Engineer: The target is a DUF86 domain-containing protein, with this sequence: MKTDIYRLERVSAIGHQLLSVVAQEGINQEAIMEDFKLQWMVATPLFDIGEQVNCLSDELIASYADQPWSSIAGLRHRLVHNYEGTNWRMIGAVIEQELPLFIARVDEILQELRSA

The starting design is a 73-residue minibinder: MTLKEYLDSLNPEEIYKLSAEEFLKRMDEIYDEGIAIPEAAEAAGEENVGKLFPMVFKFTYIIRKQYVELQNA

Structure prediction before any mutation:
């Protein structure tokens, strides 16, 4: 659990920074599809989030089954072929429609874990 | 098969009965299978597929939330 808290803190920090940049740059499905600089910009933080989530304990994952932990961790695999197989429209949809909810939930989980 | 047909083919009542371990695995399968449909449609040149990805996210989000609520009831 202490290691899980550290990893979730990193997910939250990276996630909020990424979402701030997304808002500043106007990143959406269409923008990311057309601009490799935006693709580069989002790839590393998404990969890092996936790495942190992949390292979370089974205990944490089972305790918070309301989140798609394995799917978020799987972003590492979707991004490995960044220029050859990455579906940037799907990645854009994740950033736009899924990631904000996930990060907000991570913050709630952190509050619960710190209060326990 | 269309994404709607796929999602309609699922039986949430059976999913809600799964153990937590099997539930997480099943939901990962549904997410991946659901995402693969609009990806294939896009590769085939179909238009307006971008709105389909959020349908998968929302469907699985609702099921995950309901599962946790039922386990706590």
């Amino acid at each position: 659990m202490k290691t899980d808290i550290y990893r979730l803190e990193r997910v939250s920090a990276i996630g909020h920074q990424l979402l701030s940049v997304v808002a500043q740059e106007g990143i959406n499905q269409e923008a990311i599809m057309e601009d490799f600089k935006l693709q580069w910009m989002v790839a590393t933080p998404l990969f890092d989030i996936g790495e942190q989530v992949n390292c979370l304990s089974d205990e944490l994952i089972a305790s918070y089954a309301d989140q798609p932990w394995s799917s978020i961790a799987g972003l590492r695999h979707r991004l490995v072929h960044n220029y050859e197989g990455t579906n940037w429209r799907m990645i854009g949809a994740v950033i736009e429609q899924e990631l904000p909810l996930f990060i907000a939930r991570v913050d709630e989980i952190l509050q619960e874990l710190r209060s326990a | 098969m269309t994404l709607k047909e796929y999602l309609d083919s699922l039986n949430p009542e059976e999913i809600y009965k799964l153990s937590a371990e099997e539930f997480l695995k099943r939901m990962d399968e549904i997410y991946d299978e659901g995402i693969a449909i609009p990806e294939a449609a896009e590769a085939a040149g179909e238009e307006n597929v971008g709105k389909l990805f959020p349908m998968v996210f929302k469907f699985t989000y609702i099921i995950r939330k309901q599962y946790v609520e039922l386990q706590n009831a």

How does it sit?

Analyst: It presents helices 3 and 4. Binder F53 and F57 lie along the target helix running through R89 to E98, while the acidic binder residues D32, E39 and E42 pair with target R78 or R89. Binder R64 and V68 cover the target loop from A65 to P68. All structures and outcomes here are computed predictions, untested by experiment.

Engineer: In helix 4, binder R64 rests against target D66, Q67 and P68. Does R64E leave binding intact?

Analyst: No, it severely impairs predicted binding, and no reliable pose emerges. A negative charge beside target D66 is probably repelled. R64 stays.

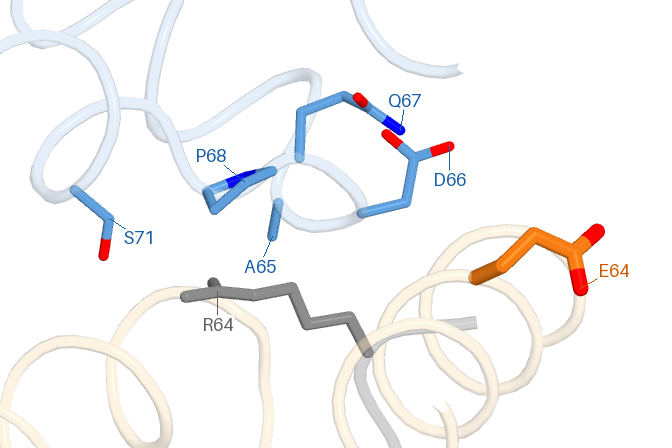
R64E overlaid on the earlier pose near target D66, Q67 and P68, with the old side chain gray, the new one orange and target residues blue. Dashes in these pictures mark polar contacts in a single prediction; the description keeps to bonds found in a majority of the models.

Engineer: Binder E42, in helix 3, hydrogen-bonds to target N87 and lies against R89, forming a salt bridge. Is complex formation favoured or disfavoured by E42T?

Analyst: Strongly disfavoured, in the prediction. Threonine only grazes target N87, and binder V68 loses contact with target A65. A short, neutral side chain presumably cannot hold the arginine.

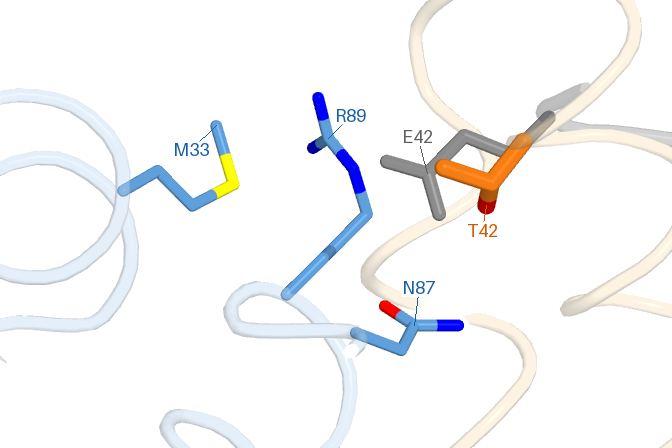
E42T beside target M33, N87 and R89.

Engineer: A turn earlier, binder E39 forms a salt bridge with target R78. Is the E39K variant worse at binding than the working design?

Analyst: Yes, it is predicted to be far worse, with no dependable placement. Reversing the charge likely turns attraction to R78 into repulsion.

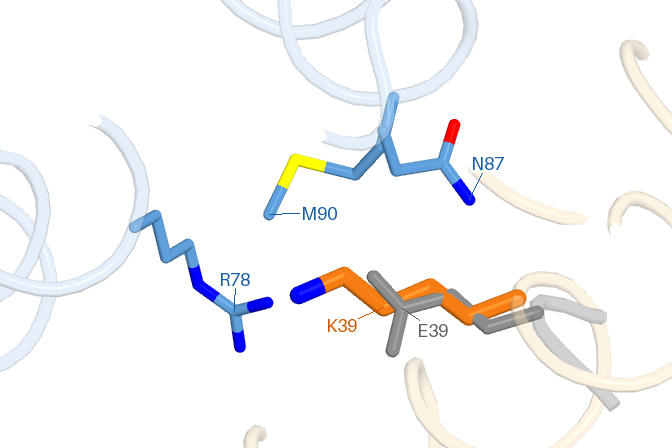
E39K overlaid on the earlier pose, with target R78, N87 and M90.

Engineer: Binder I62, in helix 4, has no consistent target contact. I'm curious whether I62D leaves the target bound more firmly.

Analyst: Yes, more firmly, as modelled. The aspartate makes no lasting contact either, so the contacts don't explain the gain. I62D joins the working design.

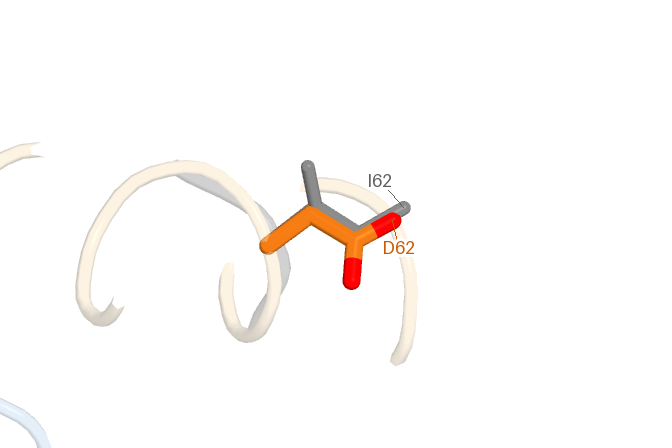
I62D, with no target residue near enough to draw.

Engineer: Binder F57, in helix 4, nestles against target A93, V94, Q97 and E98. Does F57V reduce affinity?

Analyst: Yes, it sharply reduces predicted affinity, and the binding pose becomes uncertain. Valine is hydrophobic but probably too small to cover that patch.

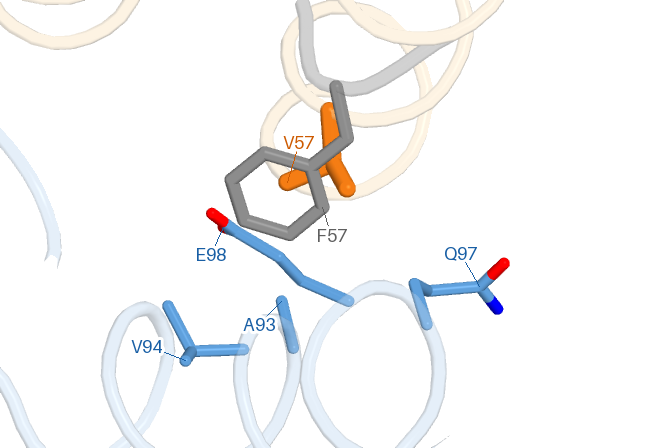
F57V beside target A93, V94, Q97 and E98.

Engineer: Does F57S, replacing the same ring on that patch, leave binding intact?

Analyst: No, computed binding is badly impaired, again without a trustworthy pose. Both replacements shrink the side chain, suggesting that the broad aromatic surface matters.

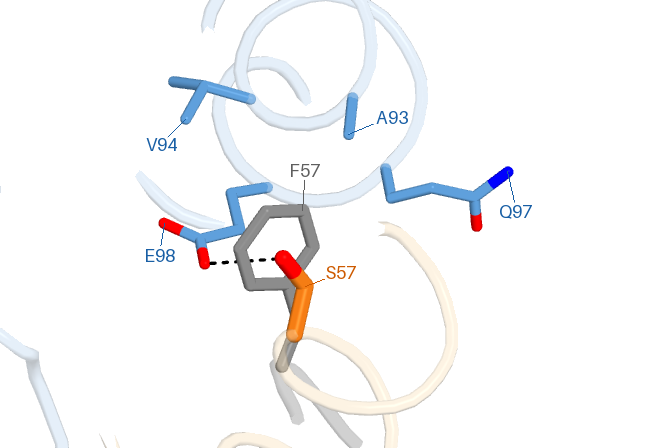
F57S beside target A93, V94, Q97 and E98.

Engineer: Back to binder R64, lying on target D66 to P68. Is complex formation favoured or disfavoured by R64H?

Analyst: Heavily disfavoured in the model, which cannot place the binder with confidence. Histidine is mostly neutral, so repulsion alone cannot explain both mutations here. The loop seems to need arginine's reach, its positive charge, or both.

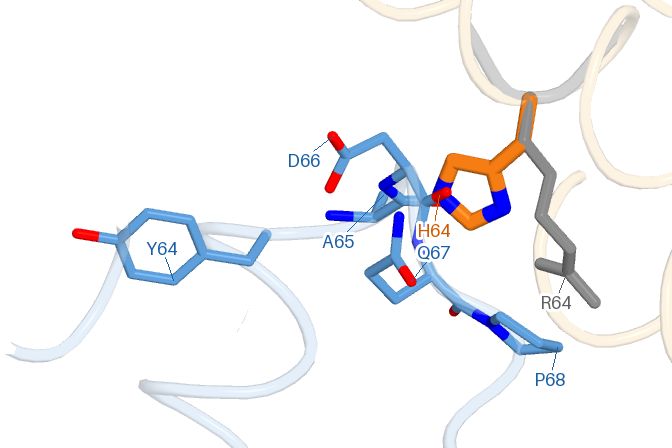
R64H overlaid on the earlier pose, with target Y64 through P68.

Engineer: E39W replaces the binder glutamate paired with target R78. Is this variant worse at binding than the working design?

Analyst: Yes, much worse by prediction, and its position on the target is unresolved. Tryptophan cannot form the salt bridge and may crowd the site.

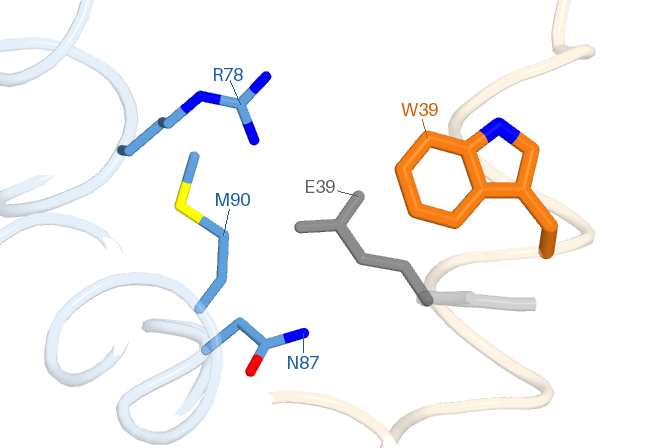
E39W overlaid on the earlier pose, with target R78, N87 and M90.

Engineer: Binder F53, in helix 4, sits against target R89, M90 and A93. I'm curious whether F53W leaves the target bound more firmly.

Analyst: No, about as firmly, as computed. Tryptophan keeps those contacts and reaches target N87, but binder D32 loses its salt bridge to target R78. The gain and loss may cancel. F53 stays.

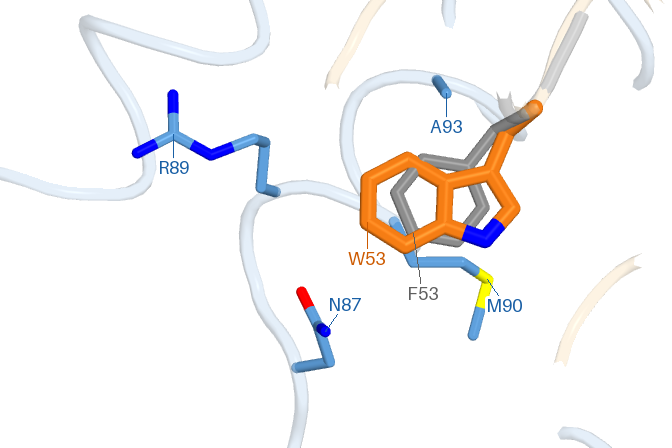
F53W beside target N87, R89, M90 and A93.

Engineer: Binder S9, in helix 1, makes no regular contact with the target. Does S9T reduce affinity?

Analyst: Yes, expected affinity falls steeply. Threonine doesn't engage the target either. A salt bridge from binder K65 to target D66 disappears, but the contacts don't show why this mutation would cause that.

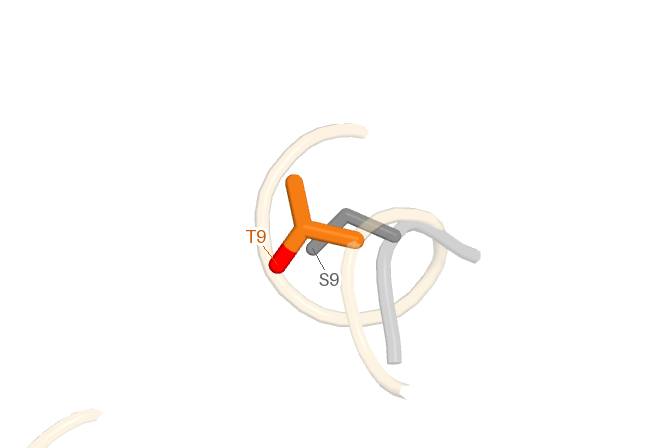
S9T, with no target residue near enough to draw.

Engineer: Binder D28, in helix 3, hydrogen-bonds to target S70. Does D28H leave binding intact?

Analyst: No, it greatly impairs modelled binding and leaves no convincing pose. A compact carboxylate is a good acceptor for serine, and the bulkier ring may not reproduce that geometry.

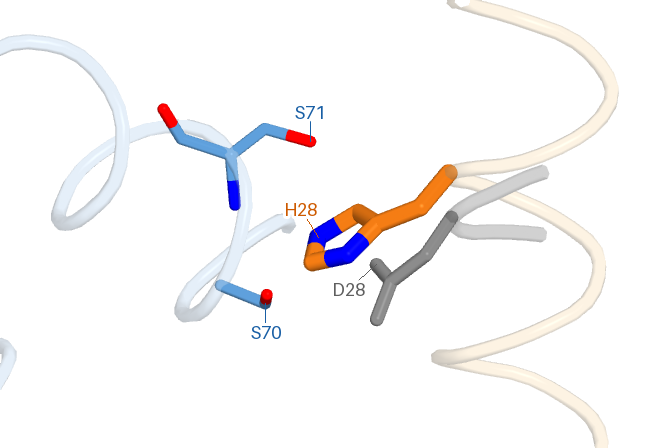
D28H overlaid on the earlier pose, with target S70 and S71.

Engineer: E39D shortens the binder acid that bridges to target R78. Is complex formation favoured or disfavoured?

Analyst: Disfavoured, the prediction says. Aspartate hydrogen-bonds to target N87 but loses R78, and the bridge from binder K65 to target D66 also goes. Length appears to matter as well as charge.

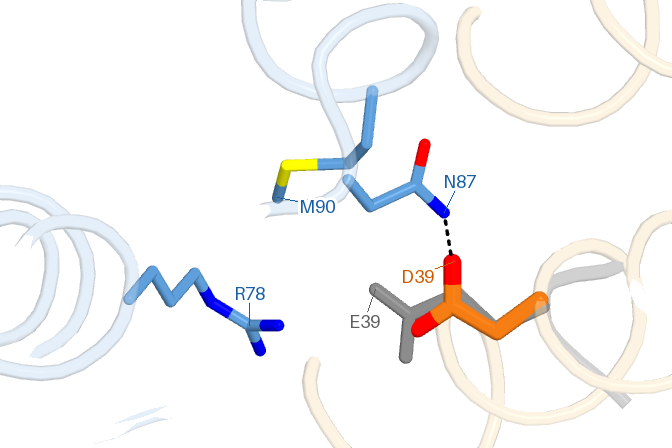
E39D beside target R78, N87 and M90.

Engineer: Binder Y31, in helix 3, leans on target S71 and E98 and hydrogen-bonds to the latter. Is the Y31R variant worse at binding than the working design?

Analyst: Yes, it is predicted to be worse. Arginine keeps S71 and forms a salt bridge with E98, but other contacts shift. Binder D28 gains a hydrogen bond to target S71, and binder R64 gains one to the backbone of target Q67. Binder I35 leaves target M90, while binder F57 trades target Q97 for M90. The new polar contacts apparently don't repay the lost ring and altered packing.

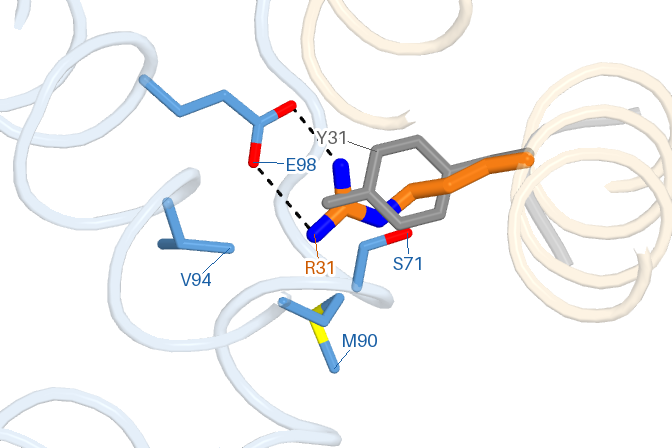
Y31R beside target S71, M90, V94 and E98.

Engineer: Binder P54, in helix 4, touches target Q97. I'm curious whether P54N leaves the target bound more firmly.

Analyst: No, far less firmly in the model. Asparagine keeps Q97 and adds a hydrogen bond to target Q29, but binder D32, I35 and F53 lose target R78, M90 and A93, respectively. Proline may set a local helix shape that supports those contacts.

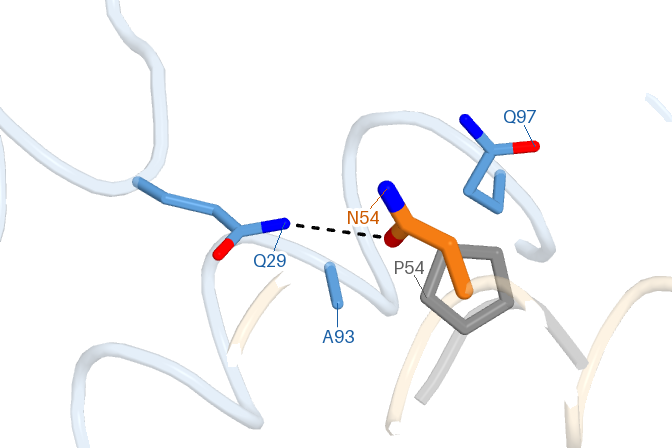
P54N beside target Q29, A93 and Q97.

Engineer: Binder E42 still engages target N87 and R89. Does E42F reduce affinity?

Analyst: Yes, predicted affinity drops a long way, with no settled pose. Threonine and phenylalanine differ in size but both lack charge, which points to the salt bridge with R89.

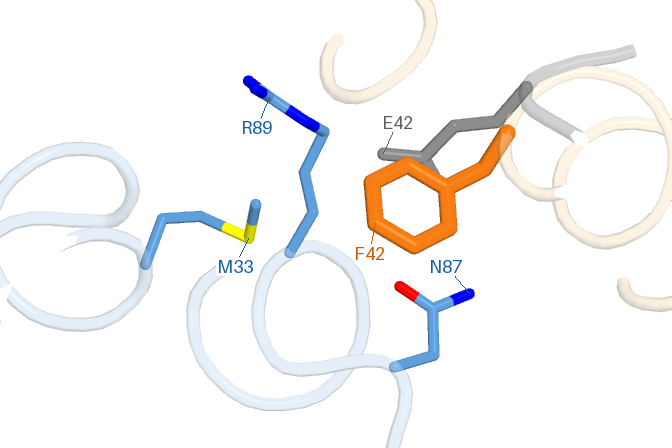
E42F beside target M33, N87 and R89.

Engineer: F53Y adds a hydroxyl to the binder ring resting on target R89, M90 and A93. Does it leave binding intact?

Analyst: Yes, and it improves predicted binding. Tyrosine keeps that packing and hydrogen-bonds to target N87. Binder E39 now nestles against N87 too, while binder E42 gives up its hydrogen bond there. The hydroxyl likely adds a polar contact without tryptophan's bulk. The working design now carries I62D and F53Y.

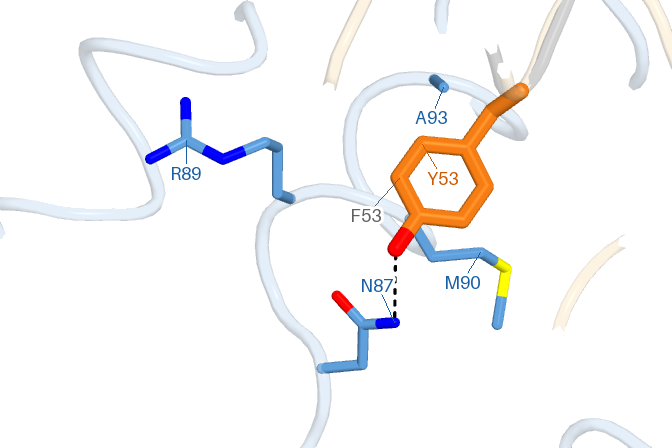
F53Y beside target N87, R89, M90 and A93.

Engineer: In that design, binder E39 bridges to target R78 and both rests against and hydrogen-bonds to N87. Is complex formation favoured or disfavoured by E39D in this round?

Analyst: Disfavoured again, as computed. Aspartate keeps both the salt bridge and the hydrogen bond this time, but loses the packing against N87. Glutamate's extra methylene seems to give a better fit in either background, so E39 stays.

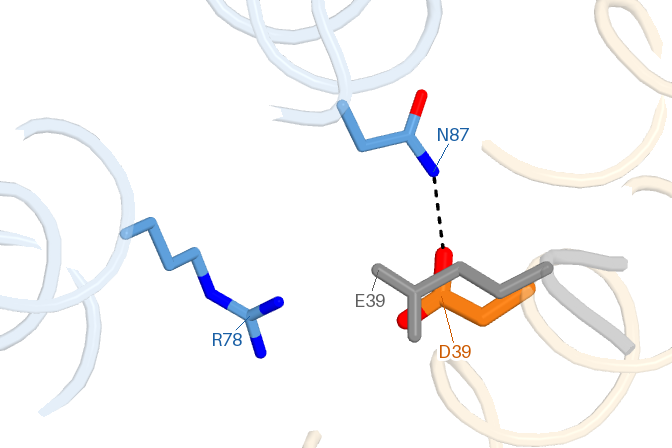
E39D beside target R78 and N87.

Engineer: Binder A20, in helix 3, has no persistent target contact. Is the A20V variant worse at binding than the working design?

Analyst: No, it is predicted to be better. Valine reaches target A62, plausibly extending the hydrophobic patch where binder L24 meets target I61 and A65. A20V is kept.

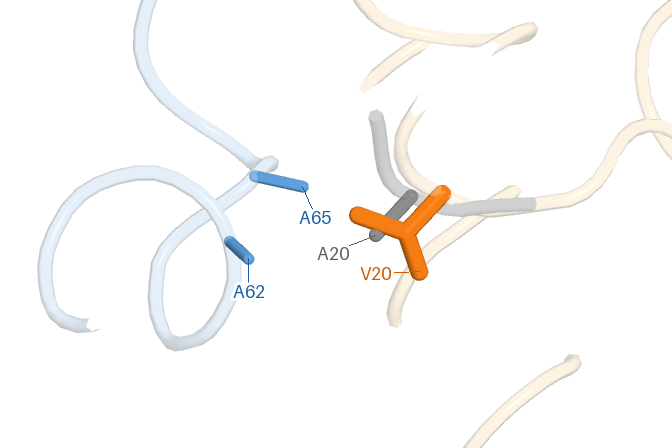
A20V beside target A62 and A65.

Engineer: Which design comes out best overall?

Analyst: The one carrying A20V, F53Y and I62D. It is predicted to bind far better than the start, with a confidently modelled interface: MTLKEYLDSLNPEEIYKLSVEEFLKRMDEIYDEGIAIPEAAEAAGEENVGKLYPMVFKFTYDIRKQYVELQNA

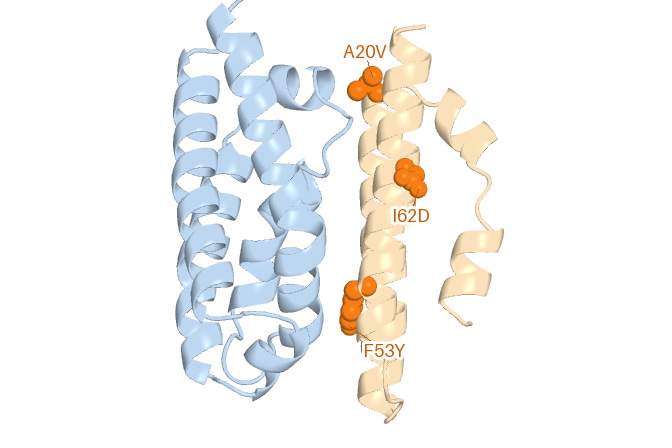
The whole final complex, with the target pale blue, the binder pale orange and the side chains of binder V20, Y53 and D62 as orange spheres.

Engineer: So what does this target want from a binder?

Analyst: The predictions favour aromatic packing flanked by matched charges. On the binder, that means phenylalanine at 57 and tyrosines at 31 and 53, which combine packing with hydrogen bonds to target E98 and N87. They favour glutamates at binder 39 and 42 facing target R78 and R89, arginine at 64 over the target's D66 loop, aspartate at 28 for target S70, and proline at 54. Valine at binder 20 adds a hydrophobic contact at the edge, and aspartate at 62 helps for reasons the contacts don't reveal.

They argue against removing or reversing those interface charges, shrinking binder F57, shortening E39, or giving up Y31 or P54 for a new polar contact. Binder S9 is also best left alone, since even threonine there sharply lowers predicted binding.